# Fitting a nanobody to 3-dehydroquinate dehydratase

A loop phenylalanine with a glutamate next door is the landmark of this site on 3-dehydroquinate dehydratase from Candidatus Diapherotrites archaeon. The binder facing it is a nanobody (VHH).

Target sequence: MIAVPITAESITGALEQIQEANKVADVIELRLDYLEKINESIMQELMQKAEKPVIVTFRKLNHGALIKDSERLSLLKKAIKSKAQMVDFEVETSQEIIQEAILSKQASQQIILSFHDFEKTPPLEELAKIVERMKLLNADVFKIVTFAANNEDSERVLSLIPRINAIHKKAIAFCMGEKGMQSRVECMKKGAFLTFASLKKGKESAPGQLTIKQVRDFLSDKNGKF

Starting nanobody: EVQLVESGGGQVETGGSLRLSCQASGSTSSVYMMAWFRQRPGKEREFVATIYKRDGFSTYGSSVKGRFTISRDNAKSTVYLQMNSLKPEDTAVYYCYARSRHSDSWGQGTQVTVSS

A model of the two together, with the target as the first chain:
């Protein structure tokens, strides 16, 4: 499945991007952190516009509205109550909040725990500790995204996918940056649950993100190269 | 802890240009992203631009895309905002922002005034 992040700053812009994403995406990620104004009513309106499964994400890094962390986390909890198919919590979020989310969700909903390293790819031992933390917190989906300096970094992150699948959890794992671009496609061949692609050029939410057209083209081409 | 000092603000005519600087000091090795935000008169603080340390990946707010350019000099721990084709609606206090794995930091802000 390919998820498209919605990165608009206005409600009108977000509704337009969702309408475009409905045509091409398998999953729609609502990046609430891009919106200049956000509350429960706005979030529900955006969710209702989506015709595909929704990930609600509210990164602590605020690209749009400046909001207290307690209010940000409150909206993520309300996304669970509003029956979002998936809700993303950063793995650095307090254990109490993550455990509350896991206990309060319906069985059909999935809690993603996400880890990002925007600078490097940790050694496999450190990545394994992150996976173990996500396991202990009982996440449904383990998302691990790091910055690749070389192909070995990407291979190390991709090696997590079969390990996560072996414990009956869903994996999202790939690398950012130029050396990570292939891993955004290769992760799917390794059994990842999702990869992320921008709706179009200029709507990227992370370094090295490909467009959804590019990702689909590369998945259909056994000899595809960047 | 990271300290941020902005400079380069001032008054300029419509259509003019300014270059803002933000120098980071202190525990800067863990900073992976820097950004500019602004607060226009009577408005909430809003996003302007980001730049990632590792590869220079940058994003822009829709109101400034194509007119503003964020850049970084890693050797000087400094981030720049080149502002071209300035409009009266760009009048604001501009804030530097830095993000590390464990914390974030804000600068004191610098005033930009664009006159007709």
């Amino acid at each position: 499945m390919i998820a498209v992040p919605i990165t608009a700053e206005s409600i009108t812009g977000a509704l337009e991007q969702i309408q475009e994403a409905n045509k091409v995406a398998d999953v729609i990620e609502l990046r609430l952190d891009y919106l200049e104004k956000i509350n429960e009513s706005i979030m529900q309106e955006l969710m209702q516009k989506a015709e595909k499964p929704v990930i609600v994400t509210f990164r602590k890094l605020n690209h749009g509205a400046l909001i207290k962390d307690s209010e940000r986390l409150s909206l993520l909890k309300k996304a669970i109550k509003s029956k979002a198919q998936m809700v993303d919590f950063e793995v650095e979020t307090s254990q109490e909040i993550i455990q509350e989310a896991i206990l309060s969700k319906q069985a059909s909903q999935q809690i993603i725990l996400s880890f990002h390293d925007f600078e490097k790819t940790p050694p496999l031992e450190e990545l394994a500790k992150i996976v173990e933390r996500m396991k202990l917190l009982n996440a449904d989906v383990f998302k691990i995204v790091t910055f690749a300096a070389n192909n070995e970094d990407s291979e190390r992150v991709l090696s997590l996918i079969p390990r996560i699948n072996a414990i009956h959890k869903k994996a999202i794992a790939f690398c950012m940056g130029e050396k990570g671009m292939q891993s955004r496609v290769e992760c799917m061949k390794k059994g990842a649950f999702l990869t992320f692609a921008s709706l179009k050029k200029g709507k990227e939410s992370a370094p090295g993100q490909l467009t959804i057209k590019q990702v689909r083209d590369f998945l259909s081409d056994k000899n595809g190269k960047f | 802890e990271v300290q941020l000092v902005e400079s380069g603000g001032g008054q300029v005519e419509t259509g003019g240009s300014l270059r803002l600087s933000c120098q980071a000091s202190g525990s800067t090795s863990s900073v992976y992203m820097m950004a500019w935000f602004r607060q226009r008169p009577g408005k909430e603080r809003e996003f302007v631009a980001t730049i990632y340390k590792r590869d220079g990946f940058s994003t822009y707010g829709s109101s400034v895309k194509g007119r503003f350019t964020i850049s970084r000099d890693n050797a000087k721990s400094t981030v720049y905002l080149q502002m071209n084709s300035l409009k009266p609606e760009d009048t604001a206090v501009y804030y530097c922002y830095a993000r590390s794995r464990h914390s974030d930091s804000w600068g004191q802000g610098t005033q930009v005034t664009v006159s007709s």

Every structure here is predicted, and every verdict on binding is computed from those structures rather than measured. Numbering runs sequentially along each chain, without an antibody scheme. Each round mutates the baseline, the best nanobody so far.

## Round 1

Problem: In CDR1, V31 grazes target E119, and Y32 rests on target F118 and E119. In CDR2, T50 just reaches target H63. What does V31->H + Y32->N + T50->L do?

Solution: The variant is expected to be a weaker binder and is dropped. It has no reliable placement on the target. Losing the Y32 ring may matter, but no mutation is tested alone.

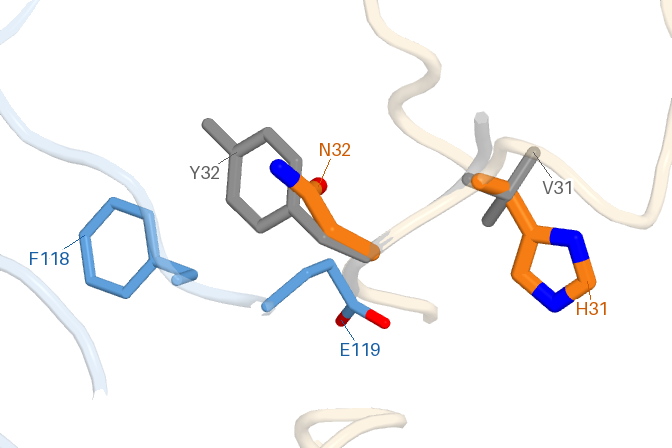
Y32->N and V31->H are overlaid on the baseline pose near target F118 and E119, with old side chains gray, new ones orange and target residues blue. These views use one predicted model apiece and draw its polar contacts as dashes; some don't hold up in repeat predictions, and the text doesn't count them.

## Round 2

Problem: R54 in CDR2 lies against target F147. How does R54->Y fare beside this aromatic neighbor?

Solution: A weaker binder is expected, so R54 stays. The variant's position is uncertain, though a rigid ring plausibly fits less well than a flexible, positive side chain.

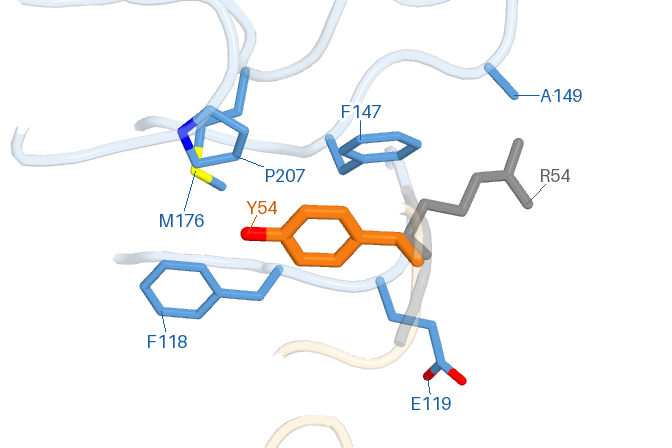
R54->Y is shown with target F118, E119, F147 and P207.

## Round 3

Problem: F57 in CDR2 covers the target loop of E204, S205, A206 and P207. What follows from F57->S?

Solution: Serine is expected to give a weaker binder, and the baseline stands. No dependable pose emerges, but a small polar residue probably cannot replace the ring's broad surface.

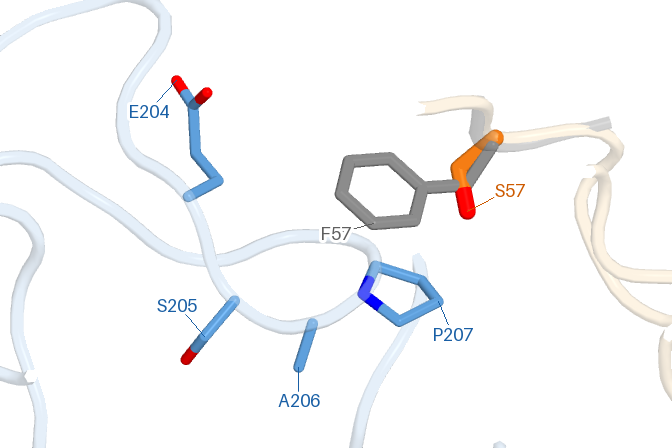
F57->S is overlaid on the baseline pose beside target E204 through P207.

## Round 4

Problem: R54 meets target F147, F57 covers target E204 through P207, and Y97 in CDR3 leans on target L61. What about R54->N + F57->Y + Y97->F?

Solution: This combination is expected to be a weaker binder and is set aside. Both aromatic swaps alter only a hydroxyl, but without a trustworthy model of the complex, the contacts cannot identify the cause.

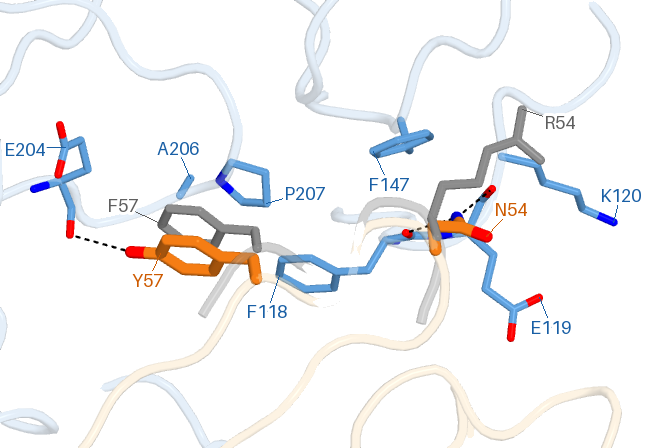
F57->Y and R54->N appear with target E119, F147, E204 and P207.

## Round 5

Problem: K53 in CDR2 only brushes target E119. Does K53->R, which keeps the charge, change anything?

Solution: It yields what is expected to be a stronger binder, the new baseline. R53 forms a salt bridge with target E119, probably helped by arginine's longer reach and broad charged tip. Elsewhere, binder F37 meets target L61, and binder T59 hydrogen-bonds to target H63.

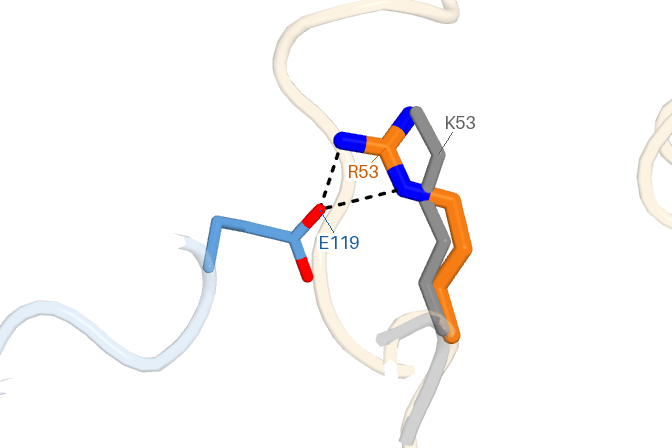
K53->R is shown beside target E119.

## Round 6

Problem: Y52 in CDR2 hydrogen-bonds to target N62 and rests on target F118, while R99 in CDR3 lies against target K60. What does Y52->N + R99->K bring?

Solution: A far weaker binder is expected, and neither mutation is kept. The variant cannot be placed with confidence. Removing the ring from target F118 is a plausible cause, though the lysine may contribute.

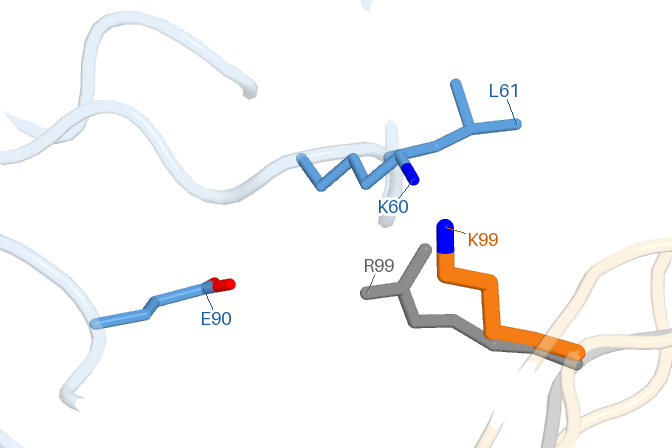
R99->K is overlaid on the baseline pose near target K60, L61 and E90.

## Round 7

Problem: D55 in CDR2 sits against target F147, while H102 and D104 in CDR3 make no lasting target contact. How does D55->G + H102->Y + D104->G compare?

Solution: Expected to be a stronger binder, it becomes the baseline. Y102 rests on target E92, G55 skims target F147 and P207, and G104 stays unengaged. Binder F47 and T59 gain contact with target N62, while binder F37 and Y97 leave target L61. The new ring may help, as may shedding negative charge at a glutamate-rich site.

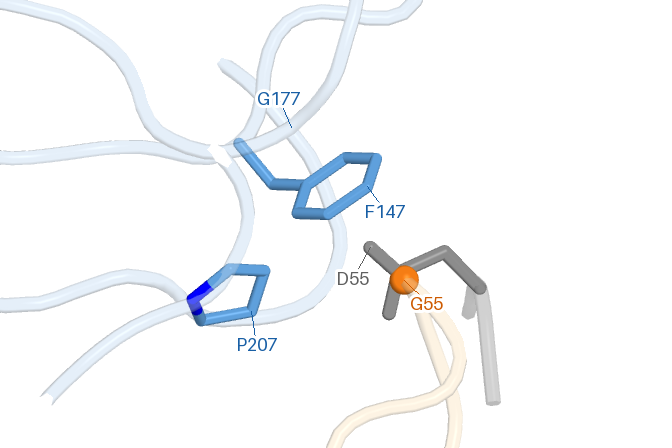
D55->G appears with target F147, G177 and P207.

## Round 8

Problem: R54 now lies along target E119 and F147, hydrogen-bonding to the E119 backbone. F57 still spans target E204 through P207. What is the effect of R54->K + F57->Y?

Solution: The pair is expected to make a weaker binder and is discarded. K54 keeps the packing but lacks the hydrogen bond, and Y57 covers only target A206 and P207. Either loss could explain the result.

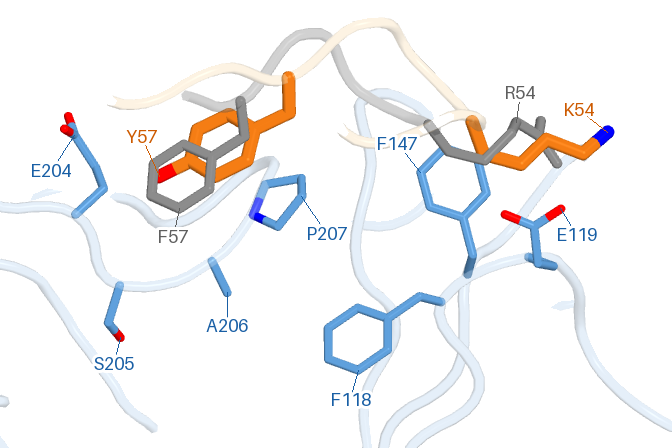
F57->Y and R54->K are shown with target E119, F147 and E204 through P207.

## Round 9

Problem: In CDR3, R99 presses against target K60, which is also positive, and S103 has no regular partner. Where does R99->A + S103->D lead?

Solution: The design is expected to be a stronger binder, and both mutations carry forward. A99 settles on target L61, which D103 grazes. Binder Y97 hydrogen-bonds to the target L61 backbone, and the backbone of binder Y102 bonds to target K60, although contacts with target N62 are lost. Relief of charge repulsion is a likely contributor.

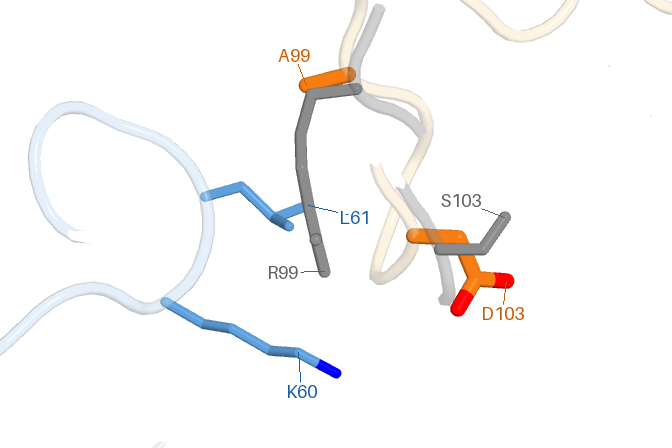
R99->A and S103->D appear beside target K60 and L61.

## Round 10

Problem: The F57 ring lies across target E204 through P207. What happens with F57->V, which stays hydrophobic?

Solution: Valine is expected to make a far weaker binder, so F57 remains. V57 reaches only target P207. Binder Y97 loses its hydrogen bond, and binder Y102 trades a bond to target R72 for one to E92. Together with round 3, this suggests that the loop needs a broad side chain.

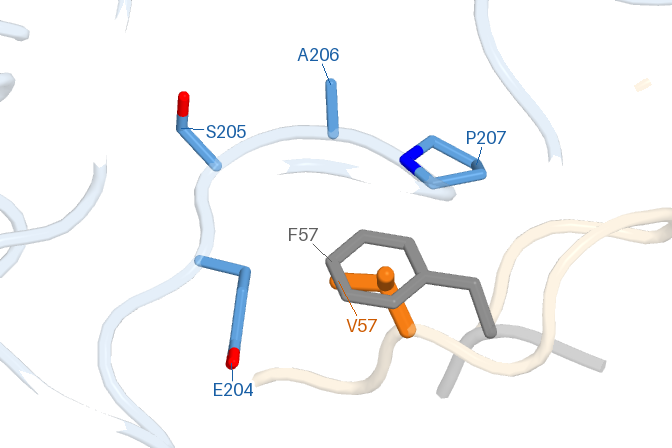
F57->V is shown against target E204, S205, A206 and P207.

## Round 11

Problem: R101 in CDR3 touches target F115 and sits near the similarly charged target K120, while D103 brushes target L61. How does R101->I + D103->E turn out?

Solution: A much weaker binder is expected, leaving the baseline unchanged. No reliable pose is available to explain why. Evidently, removing a charge from beside its like does not guarantee a predicted gain.

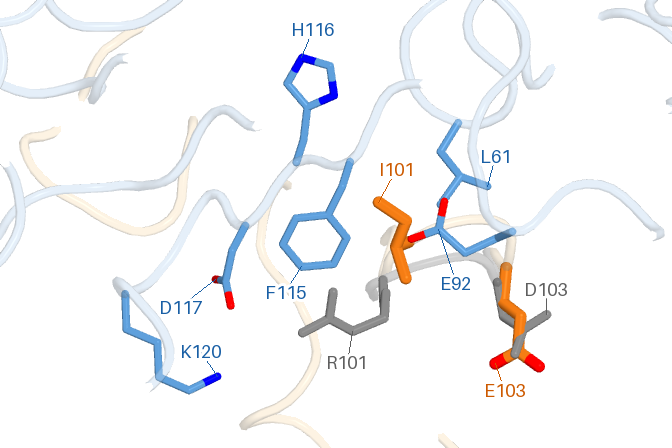
R101->I and D103->E are overlaid on the baseline pose near target L61, F115 and K120.

## Round 12

Problem: R54 engages target E119 and F147, F57 covers target E204 through P207, and D103 skims target L61. What comes of R54->P + F57->H + D103->S?

Solution: This variant is expected to be a far weaker binder and is rejected. Its placement is unresolved. Proline cannot reproduce arginine's hydrogen bond, and histidine is smaller and more polar than phenylalanine, so both are suspects.

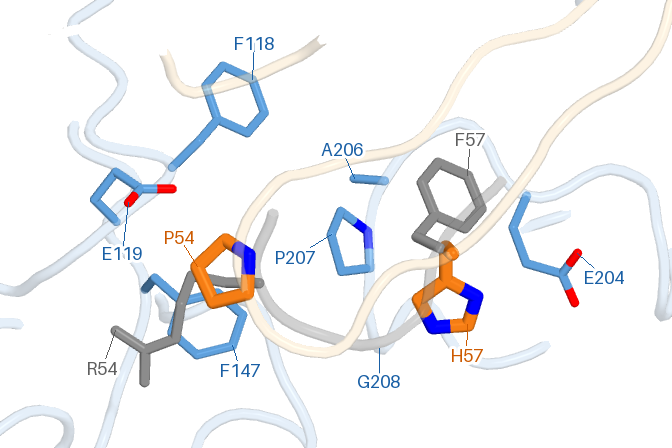
F57->H and R54->P are overlaid on the baseline pose near target E119, F147 and P207.

## Round 13

Problem: Y32 rests on target F118 and E119, S58 in CDR2 has no consistent partner, and D103 grazes target L61. What does Y32->W + S58->T + D103->E do?

Solution: A stronger binder is expected, and it takes over as the baseline. W32 keeps tyrosine's partners and also reaches target L61, while binder Y52 gains target P207. T58 remains unengaged, and E103 lightly touches target K60 and L61. The larger ring may help by bridging target loops, though it is not tested alone. Since E103 is tolerated here, R101->I becomes the likelier cause in round 11.

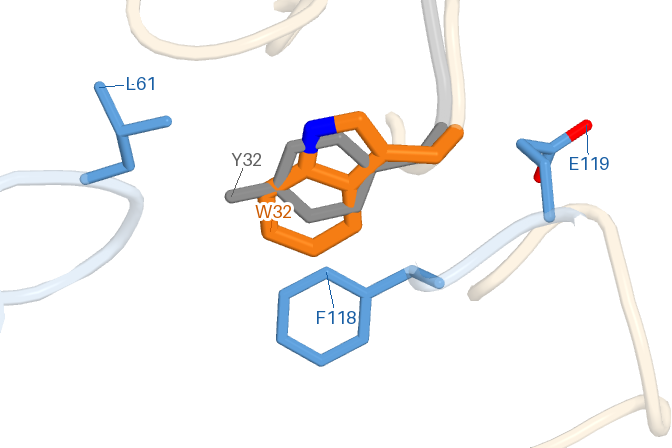
Y32->W appears with target L61, F118 and E119.

## Round 14

Problem: Y97 now contacts target N62 and A65, hydrogen-bonding to the N62 backbone. Y102 nestles against target K60, E90 and E92, bonding to K60 and E90, and G104 skims target L61. What about Y97->S + Y102->D + G104->D?

Solution: The result is expected to be a far weaker binder and is not kept. No credible pose is found. Losing the rings probably costs packing, and target E90 and E92 may repel D102.

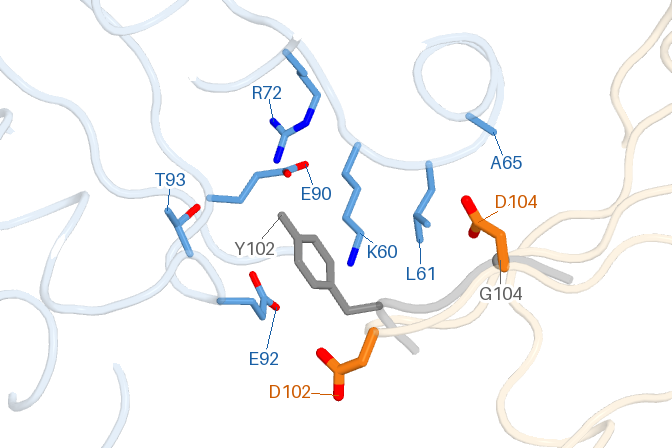
Y102->D and G104->D are overlaid on the baseline pose near target K60, L61, E90 and E92.

## Round 15

Problem: Y52 touches target F118 and P207, Y97 meets target N62 and A65, and Y102 engages target K60, E90 and E92. How does Y52->R + Y97->G + Y102->N fare?

Solution: It is expected to be a much weaker binder, so the baseline holds. The complex is too uncertain to read new contacts from. Lost aromatic packing is a reasonable explanation, but each tyrosine's share is unknown.

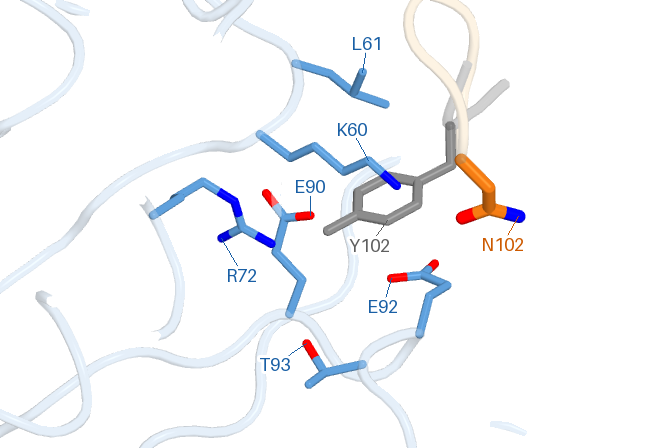
Y102->N is shown with target K60, R72, E90 and E92.

## What this target wants

The best design comes from round 13 and is expected to be a far stronger binder than the start, with a confidently predicted interface. It carries Y32->W + K53->R + D55->G + S58->T + R99->A + H102->Y + S103->E + D104->G.

Final nanobody: EVQLVESGGGQVETGGSLRLSCQASGSTSSVWMMAWFRQRPGKEREFVATIYRRGGFTTYGSSVKGRFTISRDNAKSTVYLQMNSLKPEDTAVYYCYAASRYEGSWGQGTQVTVSS

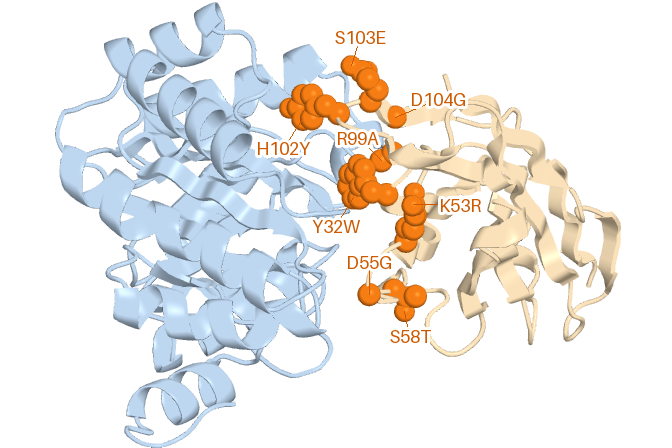
The whole final complex shows the target in pale blue and the binder in pale orange, with side chains that differ from the start as orange spheres.

The predictions favor aromatic side chains spread across the target's loops. The clearest case is binder F57 on target E204 through P207. Combined mutations also support binder W32 and Y52 around target F118, binder Y97 at target N62, and binder Y102 among target K60, E90 and E92. The nanobody's unmutated framework residues F37, R45, F47 and W106 add packing between target N62 and L66.

Near target E119, the predictions favor arginine at binder positions 53 and 54, for a salt bridge and a hydrogen bond to the backbone. More tentatively, they favor a small, neutral residue at binder position 99 and keeping binder R101. They disfavor shrinking F57, trading the interface tyrosines for small or charged residues, and probably crowding target K60 with positive charge.